# Design review: a helical minibinder for Rickettsia conorii CspA

Target, the cold shock-like protein CspA: MATNIVGKVKWYNSTKNFGFIEQDNGGKDVFVHKSAVDAAGLHSLEEGQDVIFDLEEKQGKAYAVNLRIK

Starting binder, 78 residues: SLEDRRKKRRLARRLARIMKKVKNADEELAQLFQQAIDEMSADDLEDLVDALEDLLEKRPYSAEFVKNVVEWKMIAAA

This is the structural model for those sequences.
Amino acid sequence: MATNIVGKVKWYNSTKNFGFIEQDNGGKDVFVHKSAVDAAGLHSLEEGQDVIFDLEEKQGKAYAVNLRIK
Amino acid sequence: SLEDRRKKRRLARRLARIMKKVKNADEELAQLFQQAIDEMSADDLEDLVDALEDLLEKRPYSAEFVKNVVEWKMIAAA
């Protein structure tokens, strides 16, 4: 499990409850669900927001957990 | 149902318009859109189409990014 990944919110839609984070060091964009946003104590994410997160996997695809604002 | 098929036909037309807004759209994306139409419920497909329209309103995201969105929405719907 990769940890302490730095990224920037590429897009997030609070009505649809998901978004994607662009990783600072390259790689594929990382899925983030509202559950991770809520767990961070946030109502939403804004495009361009710097974030730190850990990676988990579902069905071979990575998604963000332990989300926090940088 | 007949209503669901009619809804999916309308959603398929919206996906065709989305295809024109995607940067570097390719056959793989077209095949993935067809897979979403075939496999997702009409309601889940509508949520996907709404999300794609919203995201593409701002700028023409790449086919690679759009495929990632579709794949994740299909995983979430399963």
């Amino acid at each position: 499990m990769a940890t302490n990944i730095v990224g920037k919110v590429k897009w997030y839609n609070s009505t649809k409850n998901f978004g994607f984070i662009e990783q600072d060091n390259g790689g594929k964009d990382v899925f983030v669900h509202k559950s991770a946003v809520d767990a961070a104590g946030l109502h939403s994410l804004e495009e361009g927001q710097d974030v730190i997160f850990d990676l988990e996997e579902k069905q071979g695809k990575a998604y963000a957990v332990n989300l926090r604002i940088k | 149902s007949l209503e669901d098929r009619r809804k999916k036909r309308r959603l398929a037309r919206r996906l065709a318009r989305i295809m024109k807004k995607v940067k570097n759209a390719d056959e793989e994306l077209a095949q993935l859109f067809q897979q979403a139409i075939d496999e997702m419920s009409a309601d889940d497909l509508e949520d996907l189409v709404d999300a794609l329209e919203d995201l593409l309103e701002k700028r023409p995201y790449s086919a690679e990014f759009v495929k990632n969105v579709v794949e994740w929405k299909m995983i979430a719907a399963a």

Every structure and binding effect described here was predicted by computation, not measured.

The site was a face of the target's β-sheet with exposed aromatics (Trp11, Phe18, Phe20, Phe31 and Tyr63), bordered by lysines including Lys10, Lys16, Lys58 and Lys61. Binder helix 4 lay across it, presenting Phe65, Val69, Trp72, Lys73 and Ile75. Binder helix 3 placed Leu55 on target Trp11 and two aspartates beside target Lys16.

## Design 1: D50E

Binder Asp50, in helix 3, formed a salt bridge with Lys16 in a target loop. With glutamate there, the design ranked better and became the parent. Glu50 kept the salt bridge and also packed against the lysine, while binder Asp54 gained a hydrogen bond to target Trp11. The extra methylene probably let the acid lie along Lys16 while still pairing with its charge.

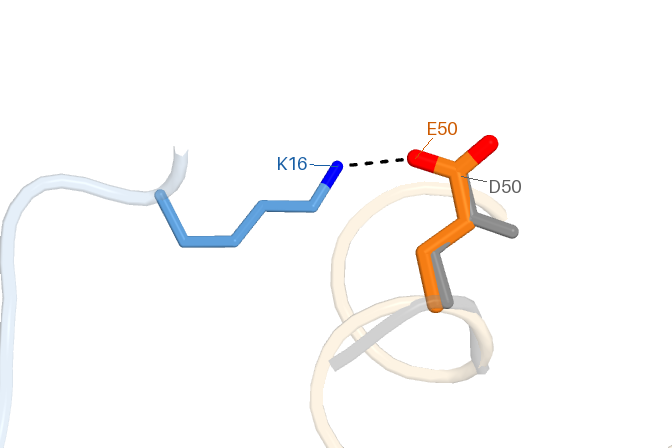
D50E beside target Lys16, with the old side chain in gray, the new one in orange and target residues in blue. Dashes in these pictures mark polar contacts in a single prediction; the text goes by what most predictions agree on, which may be fewer bonds.

## Design 2: W72A

Binder Trp72, in helix 4, rested against target Phe20, Phe31, Lys61 and Tyr63. The alanine version scored far below the parent and was dropped. It had no reliable placement on the target, so new contacts could not be read. A methyl group presumably could not replace the broad indole surface on those rings.

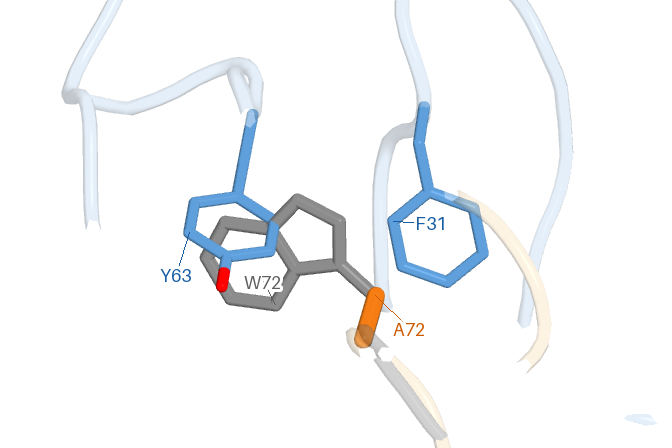
W72A with target Phe31 and Tyr63, the old binder laid onto the new pose.

## Design 3: W72S

The same tryptophan, spanning three target aromatics and Lys61, became serine. The calculation strongly disfavored this edit, and Trp72 stayed. The binding geometry was again uncertain. A small polar side chain likely left the aromatic patch uncovered, much as alanine had.

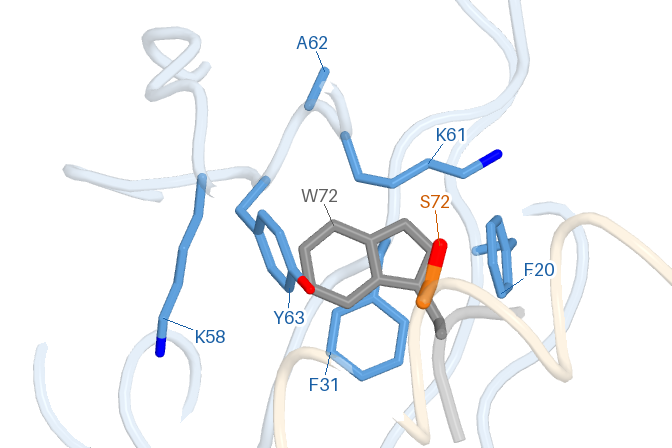
W72S among target Phe20, Phe31, Lys58, Lys61, Ala62 and Tyr63.

## Design 4: V69I, W72A and I75A

Three helix 4 residues changed: Val69, which touched target Phe18 and Phe20; Trp72, on the aromatic patch; and Ile75, against target Lys58, Gln59 and Lys61. The design ranked far lower than the parent and was set aside. No dependable pose emerged. W72A alone had caused a large drop, so little could be learned about the other two edits.

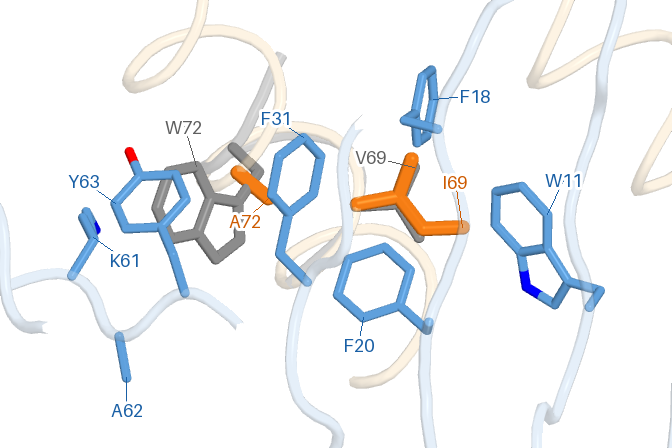
W72A and V69I with target residues including Phe18, Phe20, Phe31 and Tyr63.

## Design 5: E50Y

Tyrosine replaced binder Glu50, which lay along target Lys16 and paired with its charge. The modelled interface deteriorated sharply, and the parent kept glutamate. The complex was too uncertain to yield contacts. Both acids had formed a salt bridge here, so lost charge was a plausible cause, though the ring's bulk may also have mattered.

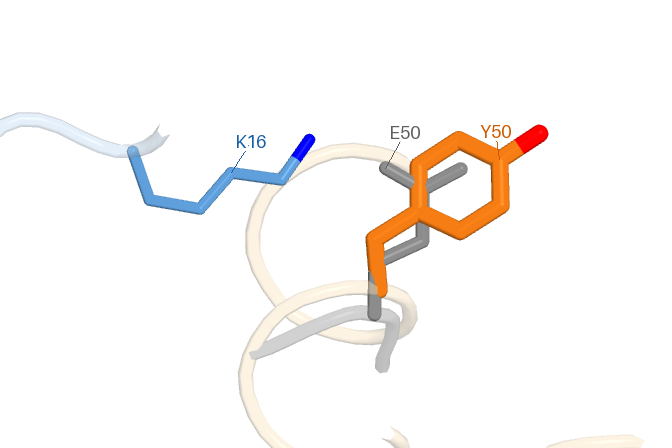
E50Y beside target Lys16.

## Design 6: D47R, A51V and W72F

In helix 3, binder Asp47 made another salt bridge to target Lys16, and Ala51 touched target Phe18. Both were edited together with Trp72 on the aromatic patch. The result ranked far worse than the parent and was discarded, with no trustworthy pose to inspect. Arginine may have repelled Lys16, valine may have crowded Phe18, and phenylalanine may have covered too little of the patch. None of these edits was tested alone.

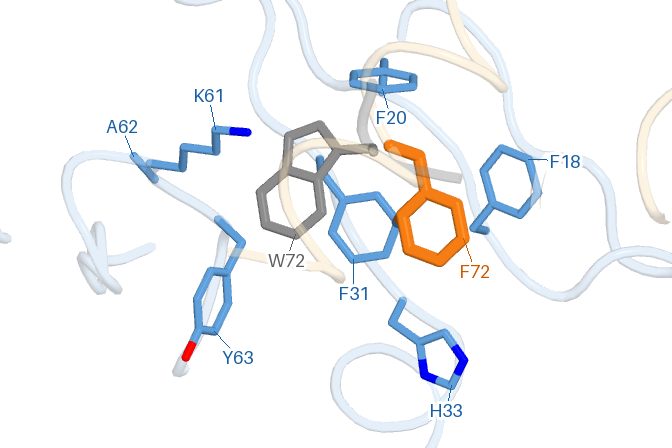
W72F with target residues including Phe20, Phe31, His33 and Tyr63.

## Design 7: E3R and I75L

Binder Glu3, in helix 1, had no persistent target contact, while Ile75 lay against target Lys58, Gln59 and Lys61. The pair scored above the parent, and both edits were carried forward. Arg3 also made no steady contact. Leu75 kept Gln59 and Lys61 but lost Lys58, and binder Asn68 lost its hydrogen bond to target Lys61. These contacts did not explain the gain, and neither edit could be credited separately.

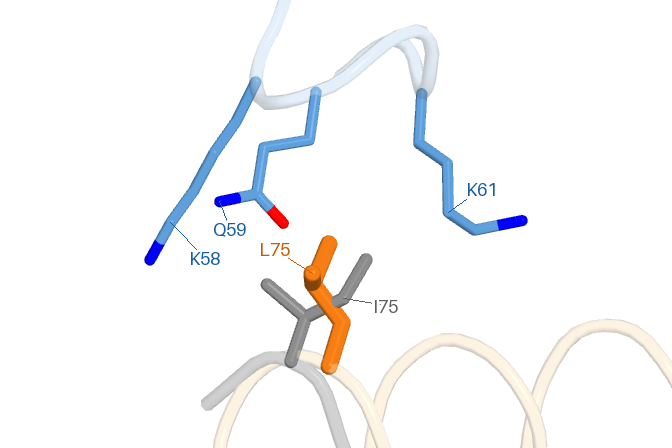
I75L beside target Lys58, Gln59 and Lys61.

## Design 8: M19F, E50D and K73G

Binder Met19 sat in helix 1, off the interface; Glu50 paired with target Lys16; and Lys73, in helix 4, leaned on target Phe18. This combination was heavily disfavored by the calculation and was not kept. The binder could not be placed with confidence. E50D reversed an earlier gain, while glycine removed a packing side chain and may have loosened helix 4. An effect of Phe19 on the binder's fold was also possible.

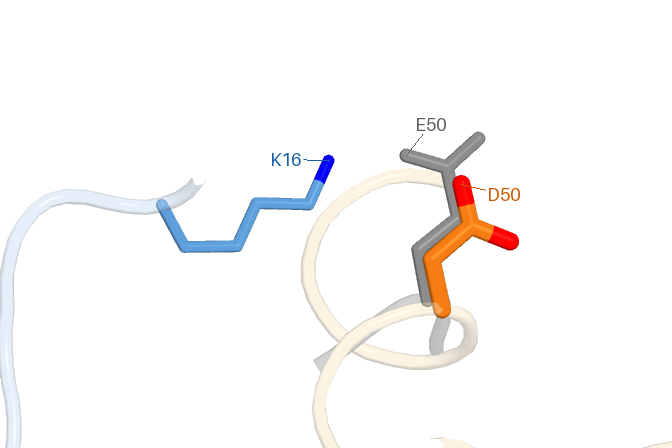
E50D beside target Lys16.

## Design 9: M19R

Binder Met19, with no lasting target contact, became arginine. The design ranked about level with the parent, which was retained. Arg19 found no target partner either, and binder Asn68 lost its packing against target Lys28 at no evident cost. Position 19 probably tolerated the charge because it lay outside the interface.

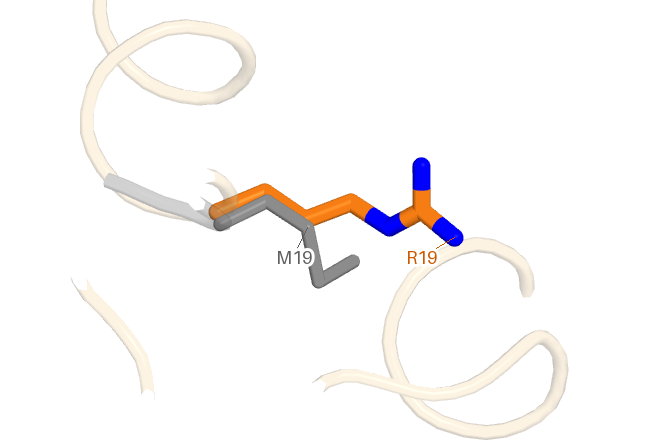
M19R, with no target residue near enough to be drawn.

## Design 10: D47Y, N68Q and W72V

Binder Asp47 paired with target Lys16, and Trp72 covered the aromatic patch. Binder Asn68, in helix 4, touched target Lys28 and hydrogen-bonded to the backbone of target Asp29. With all three edited, the design scored far below the parent and was rejected. Its pose was unreliable. Losing tryptophan was likely enough, as in the single edits, leaving the effects of Tyr47 and Gln68 unresolved.

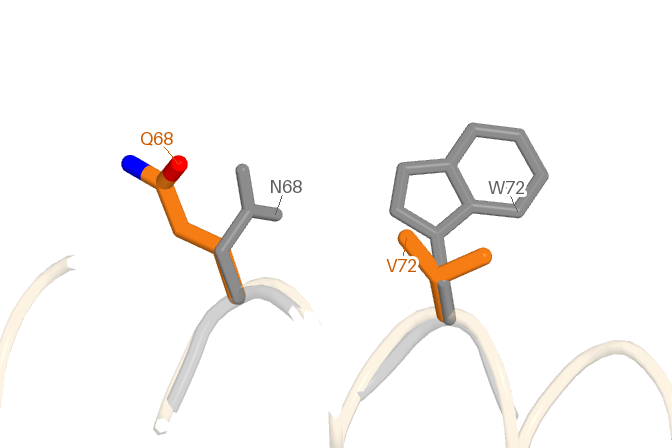
W72V and N68Q, the old binder laid onto the new pose, with no target residue near enough to be drawn.

## Design 11: D4E and K73I

Binder Asp4, in helix 1, made no regular contact with the target, whereas Lys73 touched target Phe18. The design ranked lower, so the parent stood. Glu4 stayed off the interface and Ile73 still met Phe18, but binder Ala51 and Val69 both lost that ring, and Leu75 lost target Gln59. The branched isoleucine may have shifted the local packing, although its effect was not separated from that of D4E.

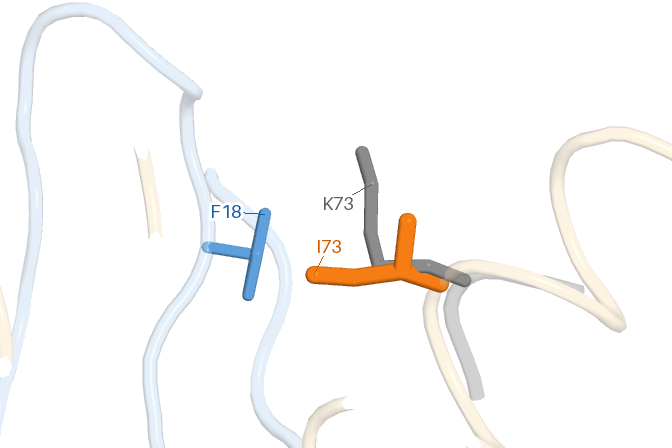
K73I beside target Phe18.

## Design 12: F65S, K73F and L75D

Along helix 4, binder Phe65 contacted target Lys10, Phe20 and Asp29; Lys73 met target Phe18; and Leu75 met target Gln59 and Lys61. The modelled interface deteriorated greatly with these edits, and none was kept. No credible bound arrangement was found. Turning two hydrophobic contact residues polar was a likely cause, but a poor fit of Phe73 could not be excluded.

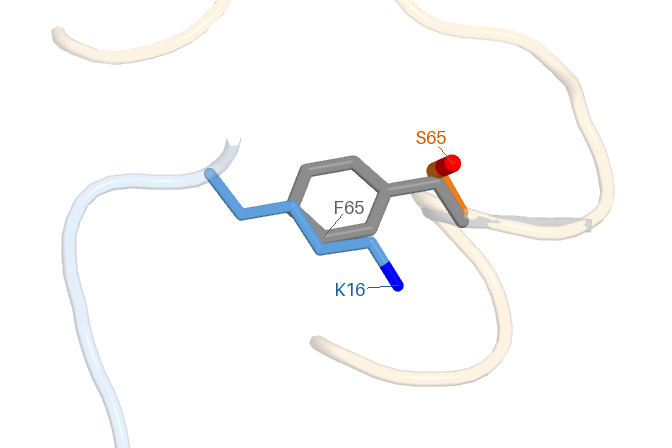
F65S with target Lys16, the old binder laid onto the new pose.

## Design 13: M74I

Binder Met74 belonged to helix 4 but had no consistent target partner. Isoleucine left the ranking essentially unchanged, and the parent remained. Ile74 likewise made no steady contact, which probably accounted for the tolerance. Nearby, target Lys61 regained its hydrogen bond from binder Asn68 and lost its packing with binder Leu75.

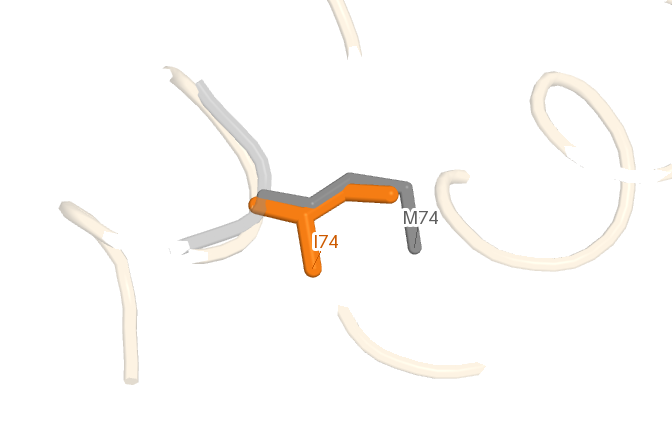
M74I, with no target residue near enough to be drawn.

## Design 14: K73I, M74I and A78Q

Of these binder residues, only Lys73 had a steady contact, with target Phe18; Met74 and the terminal Ala78 had none. The calculation slightly favored the design, and all three edits were adopted. Ile73 lay against Phe18, binder Val69 lost that ring, Ile74 stayed off the interface, and Gln78 just grazed target Gln59.

K73I had ranked worse alongside D4E, and M74I alone had been neutral. The small gain may therefore have come from Gln78 or from the combination; the contacts did not settle it.

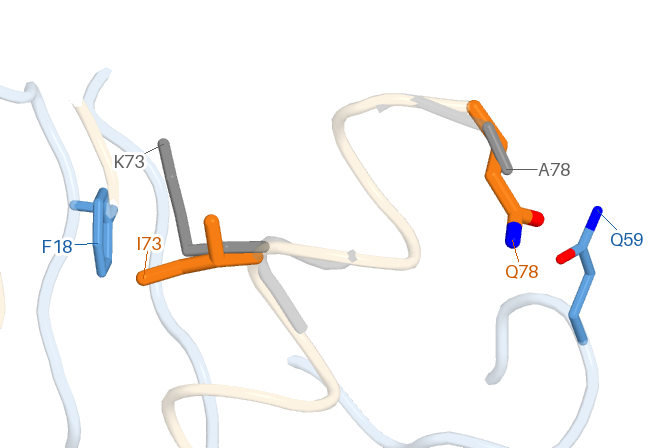
K73I and A78Q with target Phe18 and Gln59.

## The final design

Design 14 was the best overall, carrying E3R, D50E, K73I, M74I, I75L and A78Q. It ranked far better than the start, and its interface was predicted with moderate confidence.

Final sequence: SLRDRRKKRRLARRLARIMKKVKNADEELAQLFQQAIDEMSADDLEDLVEALEDLLEKRPYSAEFVKNVVEWIILAAQ

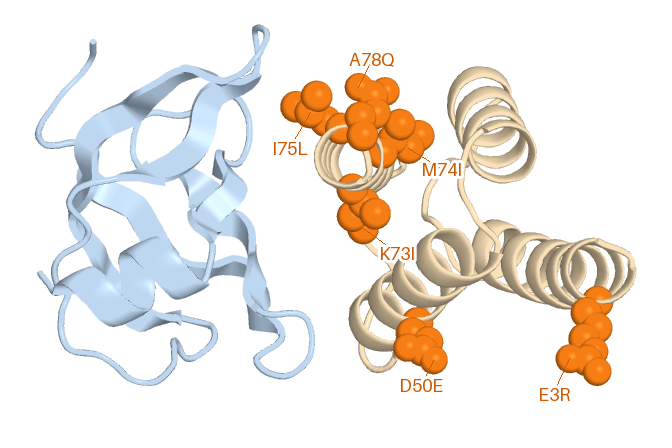
The final complex, with the target in pale blue, the binder in pale orange and side chains that differ from the start as orange spheres.

## What CspA wants from a binder

The predictions favor tryptophan at binder position 72, covering target Phe20, Phe31, Tyr63 and Lys61. Every design that replaced it ranked far worse, although only alanine and serine were tested alone. The best design surrounded it with hydrophobic side chains: binder Phe65 and Val69 on target Phe20, Leu55 on target Trp11, Ile73 on target Phe18 and Leu75 on target Gln59. Lysine at 73 also reached Phe18, and isoleucine showed no clear advantage of its own.

Beside target Lys16, the predictions favor an acid at binder position 50, glutamate over aspartate. Binder Asp47 shared that lysine but was only ever changed together with Trp72. Other polar contacts persisted without individual tests: binder Asp54 with target Asn13, Arg59 with target Glu47, Asn68 with the backbone of target Asp29, and Glu71 with target Lys61.

The clearest things to avoid, by these predictions, are a small residue at 72 and tyrosine at 50. Arginine at 47, glycine at 73 and polar residues at 65 and 75 are suspect, on the evidence of combined edits only. Away from the contact face, arginine at 19 and isoleucine at 74 each left predicted binding about the same.